Student: The target is a bacterial chloramphenicol 3-O phosphotransferase: MPPPLGQIILINGASSAGKTTLCRALRDALPDTLAGPFLHFSLDFFMFDADVLPRTPQGRIREWSRIRPQVFGGFYRCLPALLGAGNNLVVDLILENSAQWDQLRELLAPYDVTLVGLHCPVEELERREAARGDRRPGDARRDAQTVHTFVPYDLELDCRDPVLHNVERVVSGWTARAVSGGRGKETE

The starting design is an 86-residue minibinder: SYVDETKEDIIKDLLILIAQLKKDNDKDKAKKVEEILKNFGKNSKEYIDVLKELAASTSNLILARLLILAYVRLYVYVEEKEEEDQ

Here is the predicted structure of the unmutated complex.
Amino acid sequence: MPPPLGQIILINGASSAGKTTLCRALRDALPDTLAGPFLHFSLDFFMFDADVLPRTPQGRIREWSRIRPQVFGGFYRCLPALLGAGNNLVVDLILENSAQWDQLRELLAPYDVTLVGLHCPVEELERREAARGDRRPGDARRDAQTVHTFVPYDLELDCRDPVLHNVERVVSGWTARAVSGGRGKETE
Amino acid sequence: SYVDETKEDIIKDLLILIAQLKKDNDKDKAKKVEEILKNFGKNSKEYIDVLKELAASTSNLILARLLILAYVRLYVYVEEKEEEDQ
């Protein structure tokens, strides 16, 4: 029997908004389904933890402006491959422009997608960015200006709410999409 | 409070699940969910595992998601209640 198609929860938000923390909490809180547990998959795996990118001795990514579209595009193409094999996913990423969203939307069209915006006031993002010390100042402010301007979210969260509260809201929205999808839409 | 609101949501979830399981004539699962509804305010950790197992054994995808939602809310309720007690 072919495996059932996987489901995906996408968490989009600015750098330092807490996307990774939320994804890890969701992965740990979500129980097994018929397809198995939710796997955490992250753009950050390509950027920081996987030792994928070519770097100068100073640690800078070689030719980043030139290779960036291919790296991001490759990341997006991994998602259908994982979902098509029947894995469920919790994914954190940042969508920097509408072209990235258009590409991702097309690739994910066959799948059950719950699209989540993790909003964070710019002052809080900058406080978190400064406390981390591992990012250039201004990354979060730049991201905050555009990241939420072109994506039609299924639900929207605030980074200042407790992580477990946001976990519950994501699972509630994910469930509500399935339960009410067969009845059509009702107006207030 | 958030703990109180979560508790109310859990009660609603369990009532919906009981109704749907009875409609589907699944008396065994309905009975298990009824036991959870009566008792989850006490020693709730065992019921987290019960809901997780019910979700894994349920082939109706809508019911499975409802069981997952109840599981997650109960998990959150237990974690938040333990923090209050410290």
């Amino acid at each position: 029997m072919p495996p059932p198609l996987g489901q995906i929860i996408l968490i989009n938000g600015a750098s330092s908004a807490g996307k990774t923390t939320l994804c890890r909490a969701l992965r740990d809180a979500l129980p097994d389904t018929l397809a198995g547990p939710f796997l955490h998959f992250s753009l950050d795996f390509f950027m920081f933890d996987a030792d994928v990118l070519p770097r100068t001795p100073q640690g800078r990514i070689r030719e980043w402006s030139r290779i960036r579209p291919q790296v991001f595009g490759g990341f997006y193409r991994c998602l259908p491959a994982l979902l098509g094999a029947g894995n469920n996913l919790v994914v954190d990423l940042i969508l920097e422009n509408s072209a990235q969203w258009d590409q991702l939307r097309e690739l994910l069209a066959p799948y059950d997608v719950t699209l989540v915006g993790l909003h964070c006031p710019v002052e809080e993002l900058e406080r978190r960015e400064a406390a981390r010390g591992d990012r250039r100042p201004g990354d979060a402010r730049r991201d905050a200006q555009t990241v939420h301007t072109f994506v039609p979210y299924d639900l929207e969260l605030d980074c200042r709410d407790p992580v477990l509260h946001n976990v519950e809201r994501v699972v509630s929205g994910w469930t509500a999409r399935a339960v009410s999808g067969g009845r059509g839409k009702e107006t207030e | 409070s958030y703990v109180d609101e979560t508790k109310e949501d859990i009660i609603k979830d369990l009532l919906i699940l009981i109704a749907q399981l009875k409609k589907d004539n699944d008396k065994d699962k309905a009975k298990k969910v009824e036991e959870i509804l009566k008792n989850f305010g006490k020693n709730s950790k065992e019921y987290i595992d019960v809901l997780k197992e019910l979700a894994a054994s349920t082939s109706n995808l809508i019911l499975a998601r409802l069981l997952i939602l109840a599981y997650v809310r109960l998990y959150v309720y237990v974690e938040e209640k333990e923090e209050e007690d410290q």

How does it sit?

Tutor: Mainly through its fourth helix. R65 reaches the target's Q7, D112 and W174, while L66, L69 and V72 lie along the target helix bearing V171 and T175. R73 pairs with target E168, and I68 and Y71 meet the target loop around P31. Every structure, gain and loss here is a computational estimate, not a measurement.

Student: Binder K52, in helix 3, rests on target P31, and T58, in a loop, grazes target L34. Is the K52H, T58N variant predicted to bind more strongly?

Tutor: No, it is predicted to bind much more weakly. H52 keeps P31 and hydrogen-bonds to target D32's backbone, while N58 still grazes L34. These contacts don't explain the loss.

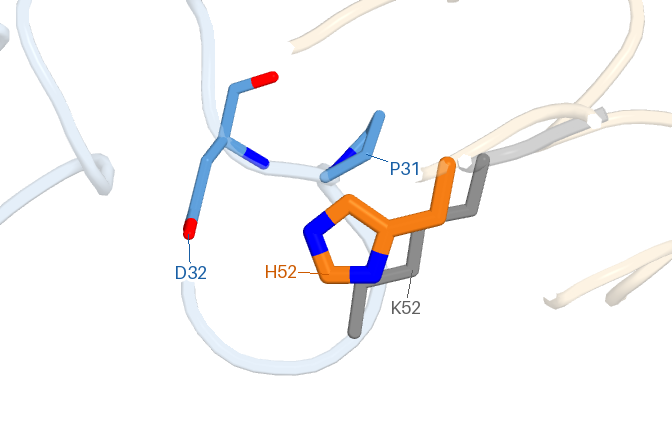
K52H beside target P31 and D32, with the old side chain gray, the new one orange and target residues blue. Throughout, dashed lines are the polar contacts of just the one model drawn; the text follows the consensus of the predictions, so the two can differ.

Student: V72 touches target V171, while R73 forms a salt bridge with target E168 and a hydrogen bond to S172. Verdict on V72L with R73E?

Tutor: Strongly detrimental in the prediction, with no reliable placement. Glutamate probably repels E168, though the leucine may contribute.

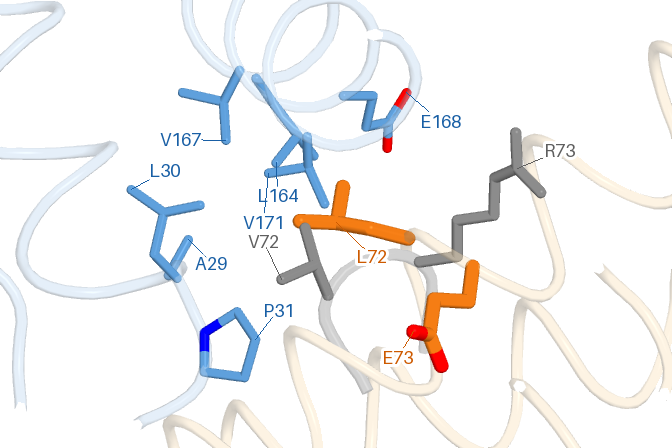
V72L and R73E near target V167, E168 and V171.

Student: In helix 4, I62 brushes target A178 and V179, and Y71 lies on target P31 and hydrogen-bonds to A29's backbone. Could I62V with Y71A boost affinity?

Tutor: No, predicted binding falls. V62 settles against V179, but A71 loses the hydrogen bond and most contact with P31, plausibly the greater effect.

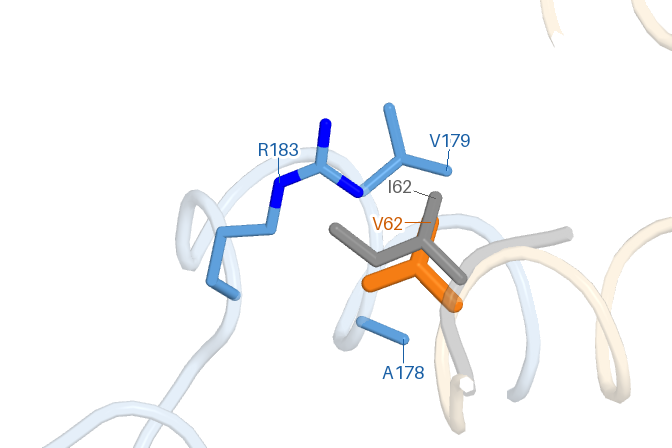
I62V near target A178, V179 and R183.

Student: D9, in helix 1, sits near the similarly charged target E168, and I68 contacts target P31 and W174. With D9Y and I68Y, does the binder become less sticky?

Tutor: Yes, far less by the prediction, and its position becomes uncertain. Tyrosine may be too bulky at 68, outweighing any relief from removing D9's charge.

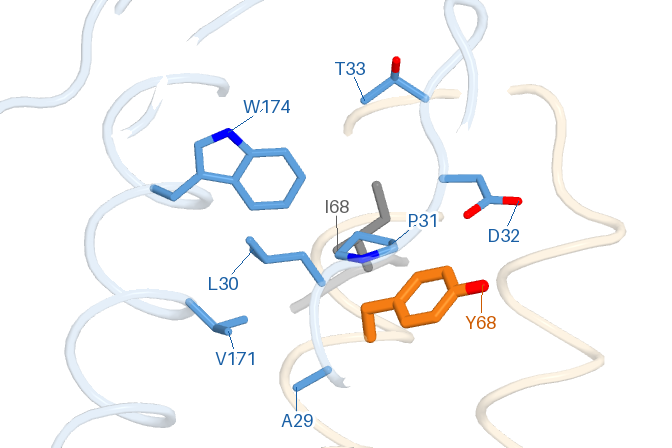
I68Y near target P31, V171 and W174.

Student: Y71D replaces the tyrosine at target A29 and P31, and E80Q changes a helix 4 residue skimming target L164. Would you keep this variant?

Tutor: Drop it; modelled binding suffers badly, and no dependable arrangement emerges. Aspartate probably can neither cover the proline nor replace tyrosine's hydrogen bond.

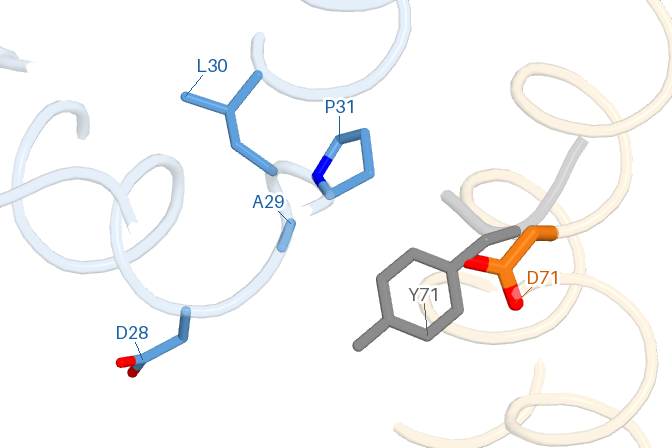
Y71D beside target D28, A29, L30 and P31.

Student: Y2, in helix 1, leans on target H165. R65 pairs with target D112, hydrogen-bonds to Q7 and W174's backbone, and lies against W174, T175 and A178. Is Y2L with R65G predicted to bind more strongly?

Tutor: No, far more weakly, without a convincing pose. Glycine removes that whole side-chain network and may loosen the helix, although Y2L could share the blame.

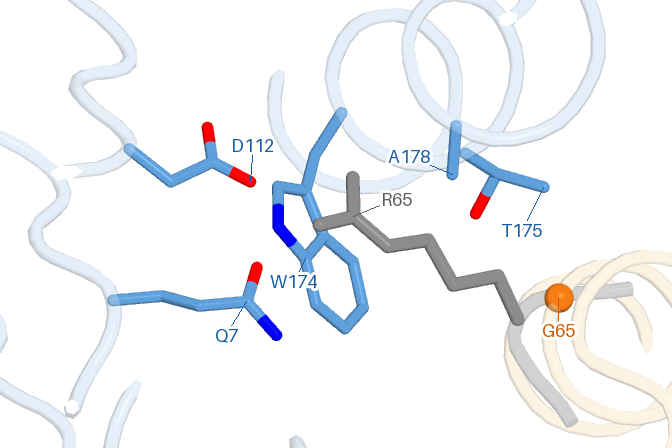
R65G among target Q7, D112, W174, T175 and A178.

Student: Verdict on Y2K with V72I, at the contacts with target H165 and V171 respectively?

Tutor: Predicted to be very detrimental, so the start remains the best design so far. No trustworthy pose shows whether the lost ring or the larger side chain at 72 matters more.

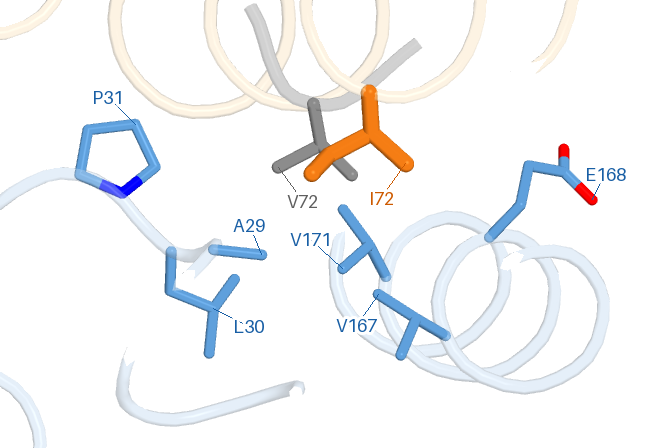
V72I near target L30, V167 and V171.

Student: A56, in helix 3, just reaches target L34, and I68 sits against target P31 and W174. Could A56N with I68T boost affinity?

Tutor: Yes, predicted binding rises, and both edits carry forward. N56 hydrogen-bonds to target D32's backbone, and T68 retains P31 and W174. Binder Y75 gains target L164, while binder K52 and Y71 leave P31. The new bond may secure the loop, but neither edit is tested alone.

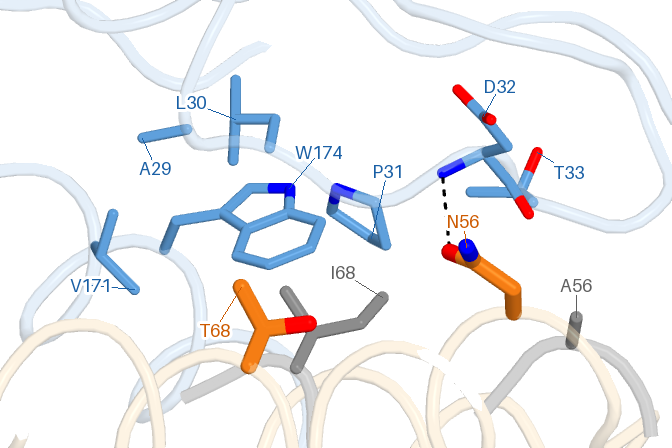
I68T and A56N near target P31, D32 and W174.

Student: L69 nestles against target V171, S172 and T175, and V76, further along helix 4, meets target L164. Do L69R and V76E make the binder less sticky?

Tutor: Yes, it is expected to be much less sticky than the best design so far, with no clear docking position. Burying charges at these nonpolar contacts is probably costly.

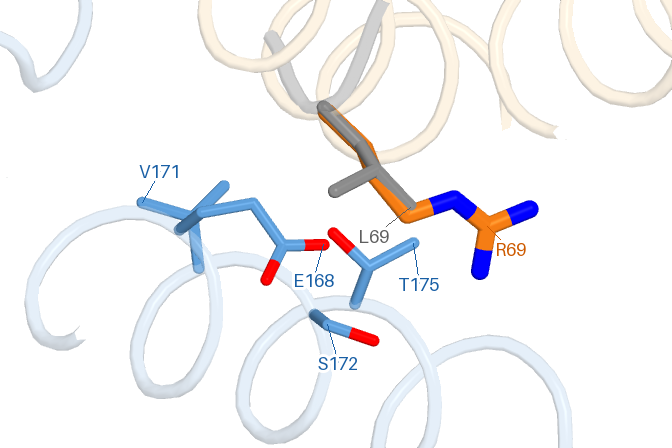
L69R, laid onto the earlier design's pose, near target E168, V171, S172 and T175.

Student: Y2 still touches target H165, and T68 target P31 and W174. Keep or drop Y2M with T68M?

Tutor: Drop it; computed binding falls sharply and the placement is unreliable. As with tyrosine earlier, 68 may lack room for a large side chain, though Y2's ring also goes.

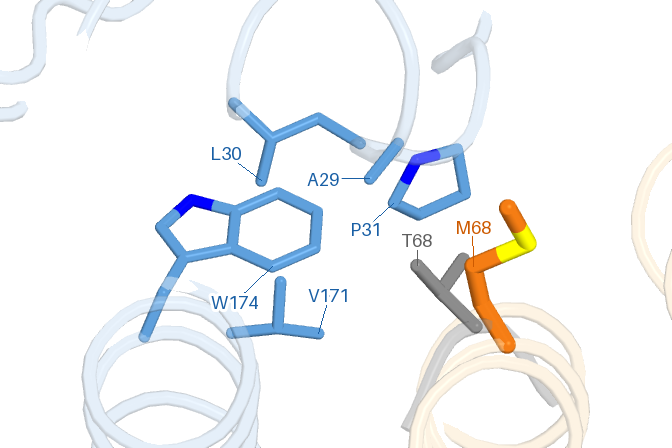
T68M near target P31, V171 and W174.

Student: Neither D24 in helix 1 nor A64 in helix 4 touches the target consistently. Is D24I with A64S predicted to bind more strongly?

Tutor: Yes, and it becomes the best design so far. S64 only brushes target P31 and I24 makes no lasting contact, so the interface offers little explanation.

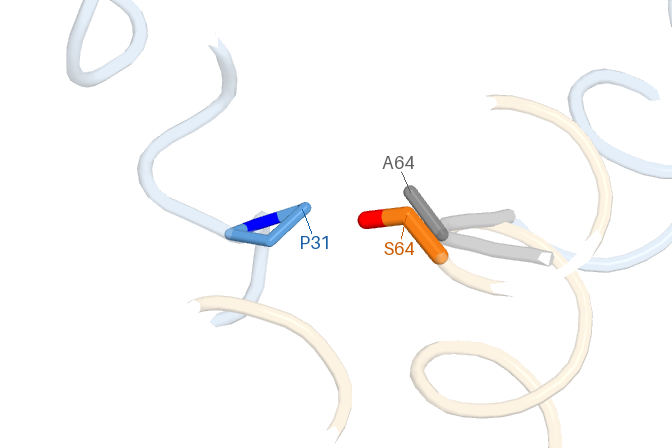
A64S beside target P31.

Student: Y2 now hydrogen-bonds to target E168 besides touching H165, and V76 rests on target L164. Verdict on Y2L with V76W?

Tutor: Highly detrimental, as modelled. W76 spreads over target P162, L164 and H165, but L2 disengages and binder E80 loses its hydrogen bond and packing with H165. The large ring may displace more useful contacts than it adds.

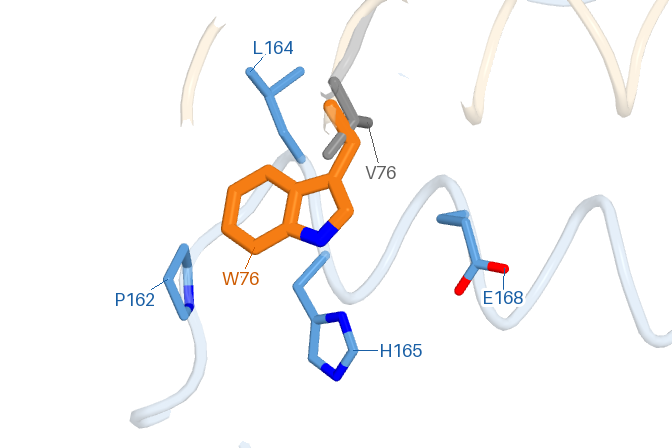
V76W near target P162, L164, H165 and E168.

Student: Y2K replaces that tyrosine at target H165 and E168, and K12E changes a helix 1 residue without regular target contact. Could they boost affinity?

Tutor: No, they are expected to reduce binding. K2 hardly reaches H165, E12 stays unengaged, and binder E80 stops packing against H165. Flexible lysine seems a poor substitute for the ring, even near an acidic residue.

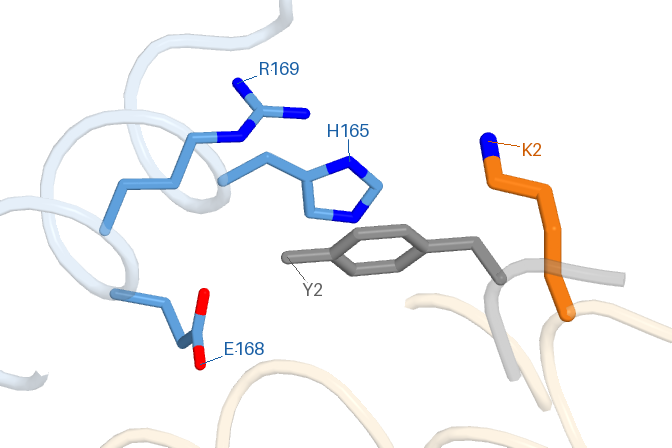
Y2K near target H165, E168 and R169.

Student: Suppose Y2K comes with Y71A, at the hydrogen bond to target A29's backbone. Less sticky?

Tutor: Yes, far less in the prediction. Neither new residue holds a contact, and binder E80 again loses its packing on target H165. Removing both tyrosines plausibly loosens two separate edges of the interface.

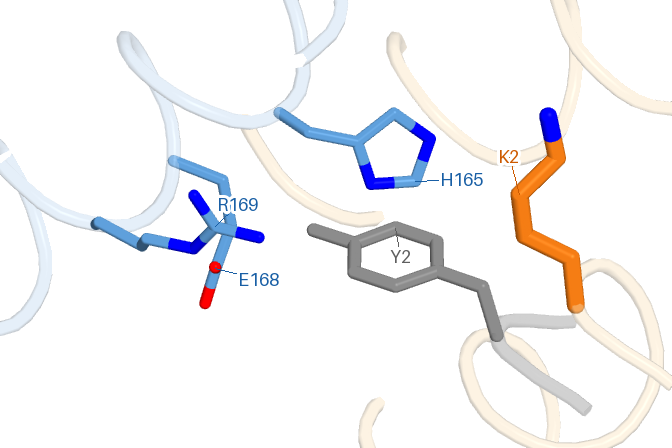
Y2K with target H165, E168 and R169 around it.

Student: In helix 4, L61 has no stable target contact and Y75 lies against target L164. Keep or drop L61N with Y75M?

Tutor: Keep it; predicted binding improves. N61 grazes target A178 and M75 retains L164. Binder V72 trades target V171 for V167, V76 gains target H165 and E168, and Y2 stops packing on H165. The helix may seat better, through either edit or both.

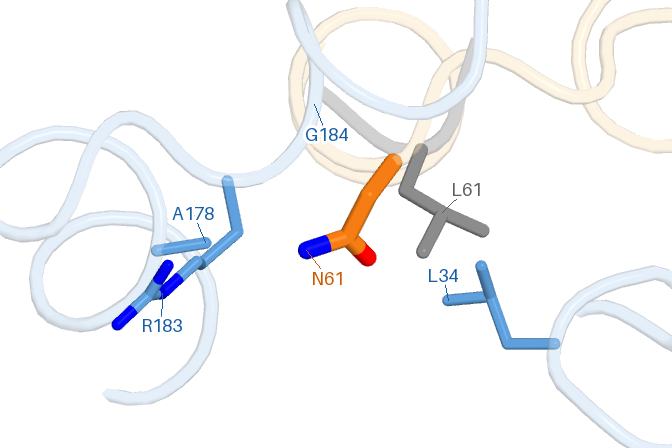
L61N near target L34, A178, R183 and G184.

Student: Which design is best overall?

Tutor: The one carrying D24I, A56N, L61N, A64S, I68T and Y75M, predicted to bind far better than the start: SYVDETKEDIIKDLLILIAQLKKINDKDKAKKVEEILKNFGKNSKEYIDVLKELANSTSNNILSRLLTLAYVRLMVYVEEKEEEDQ

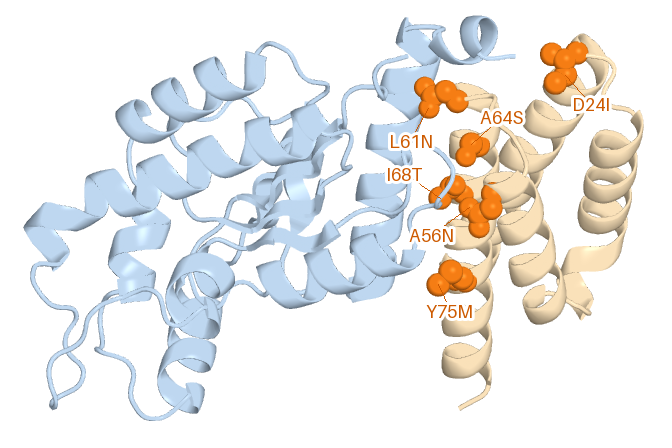
The final complex, with the target pale blue, the binder pale orange and side chains that differ from the start as orange spheres.

Student: What does this target want from a binder?

Tutor: The predictions favor a helix with a nonpolar stripe and polar anchors. Binder L66, L69, V72, M75 and V76 follow the target helix from T175 to L164. Arginine at 65 bonds to target Q7 and W174's backbone, arginine at 73 to target E168 and S172, and glutamate at 80 to target H165. At the target's loop, binder N56 and Y71 bond to the backbone, with a compact threonine at 68 against target P31.

They disfavor bulk at 68, 72 and 76, charges at 69 and 76, an acid at 73, and losing R65, Y71 or Y2. Since every variant pairs two edits, each of these preferences remains an inference.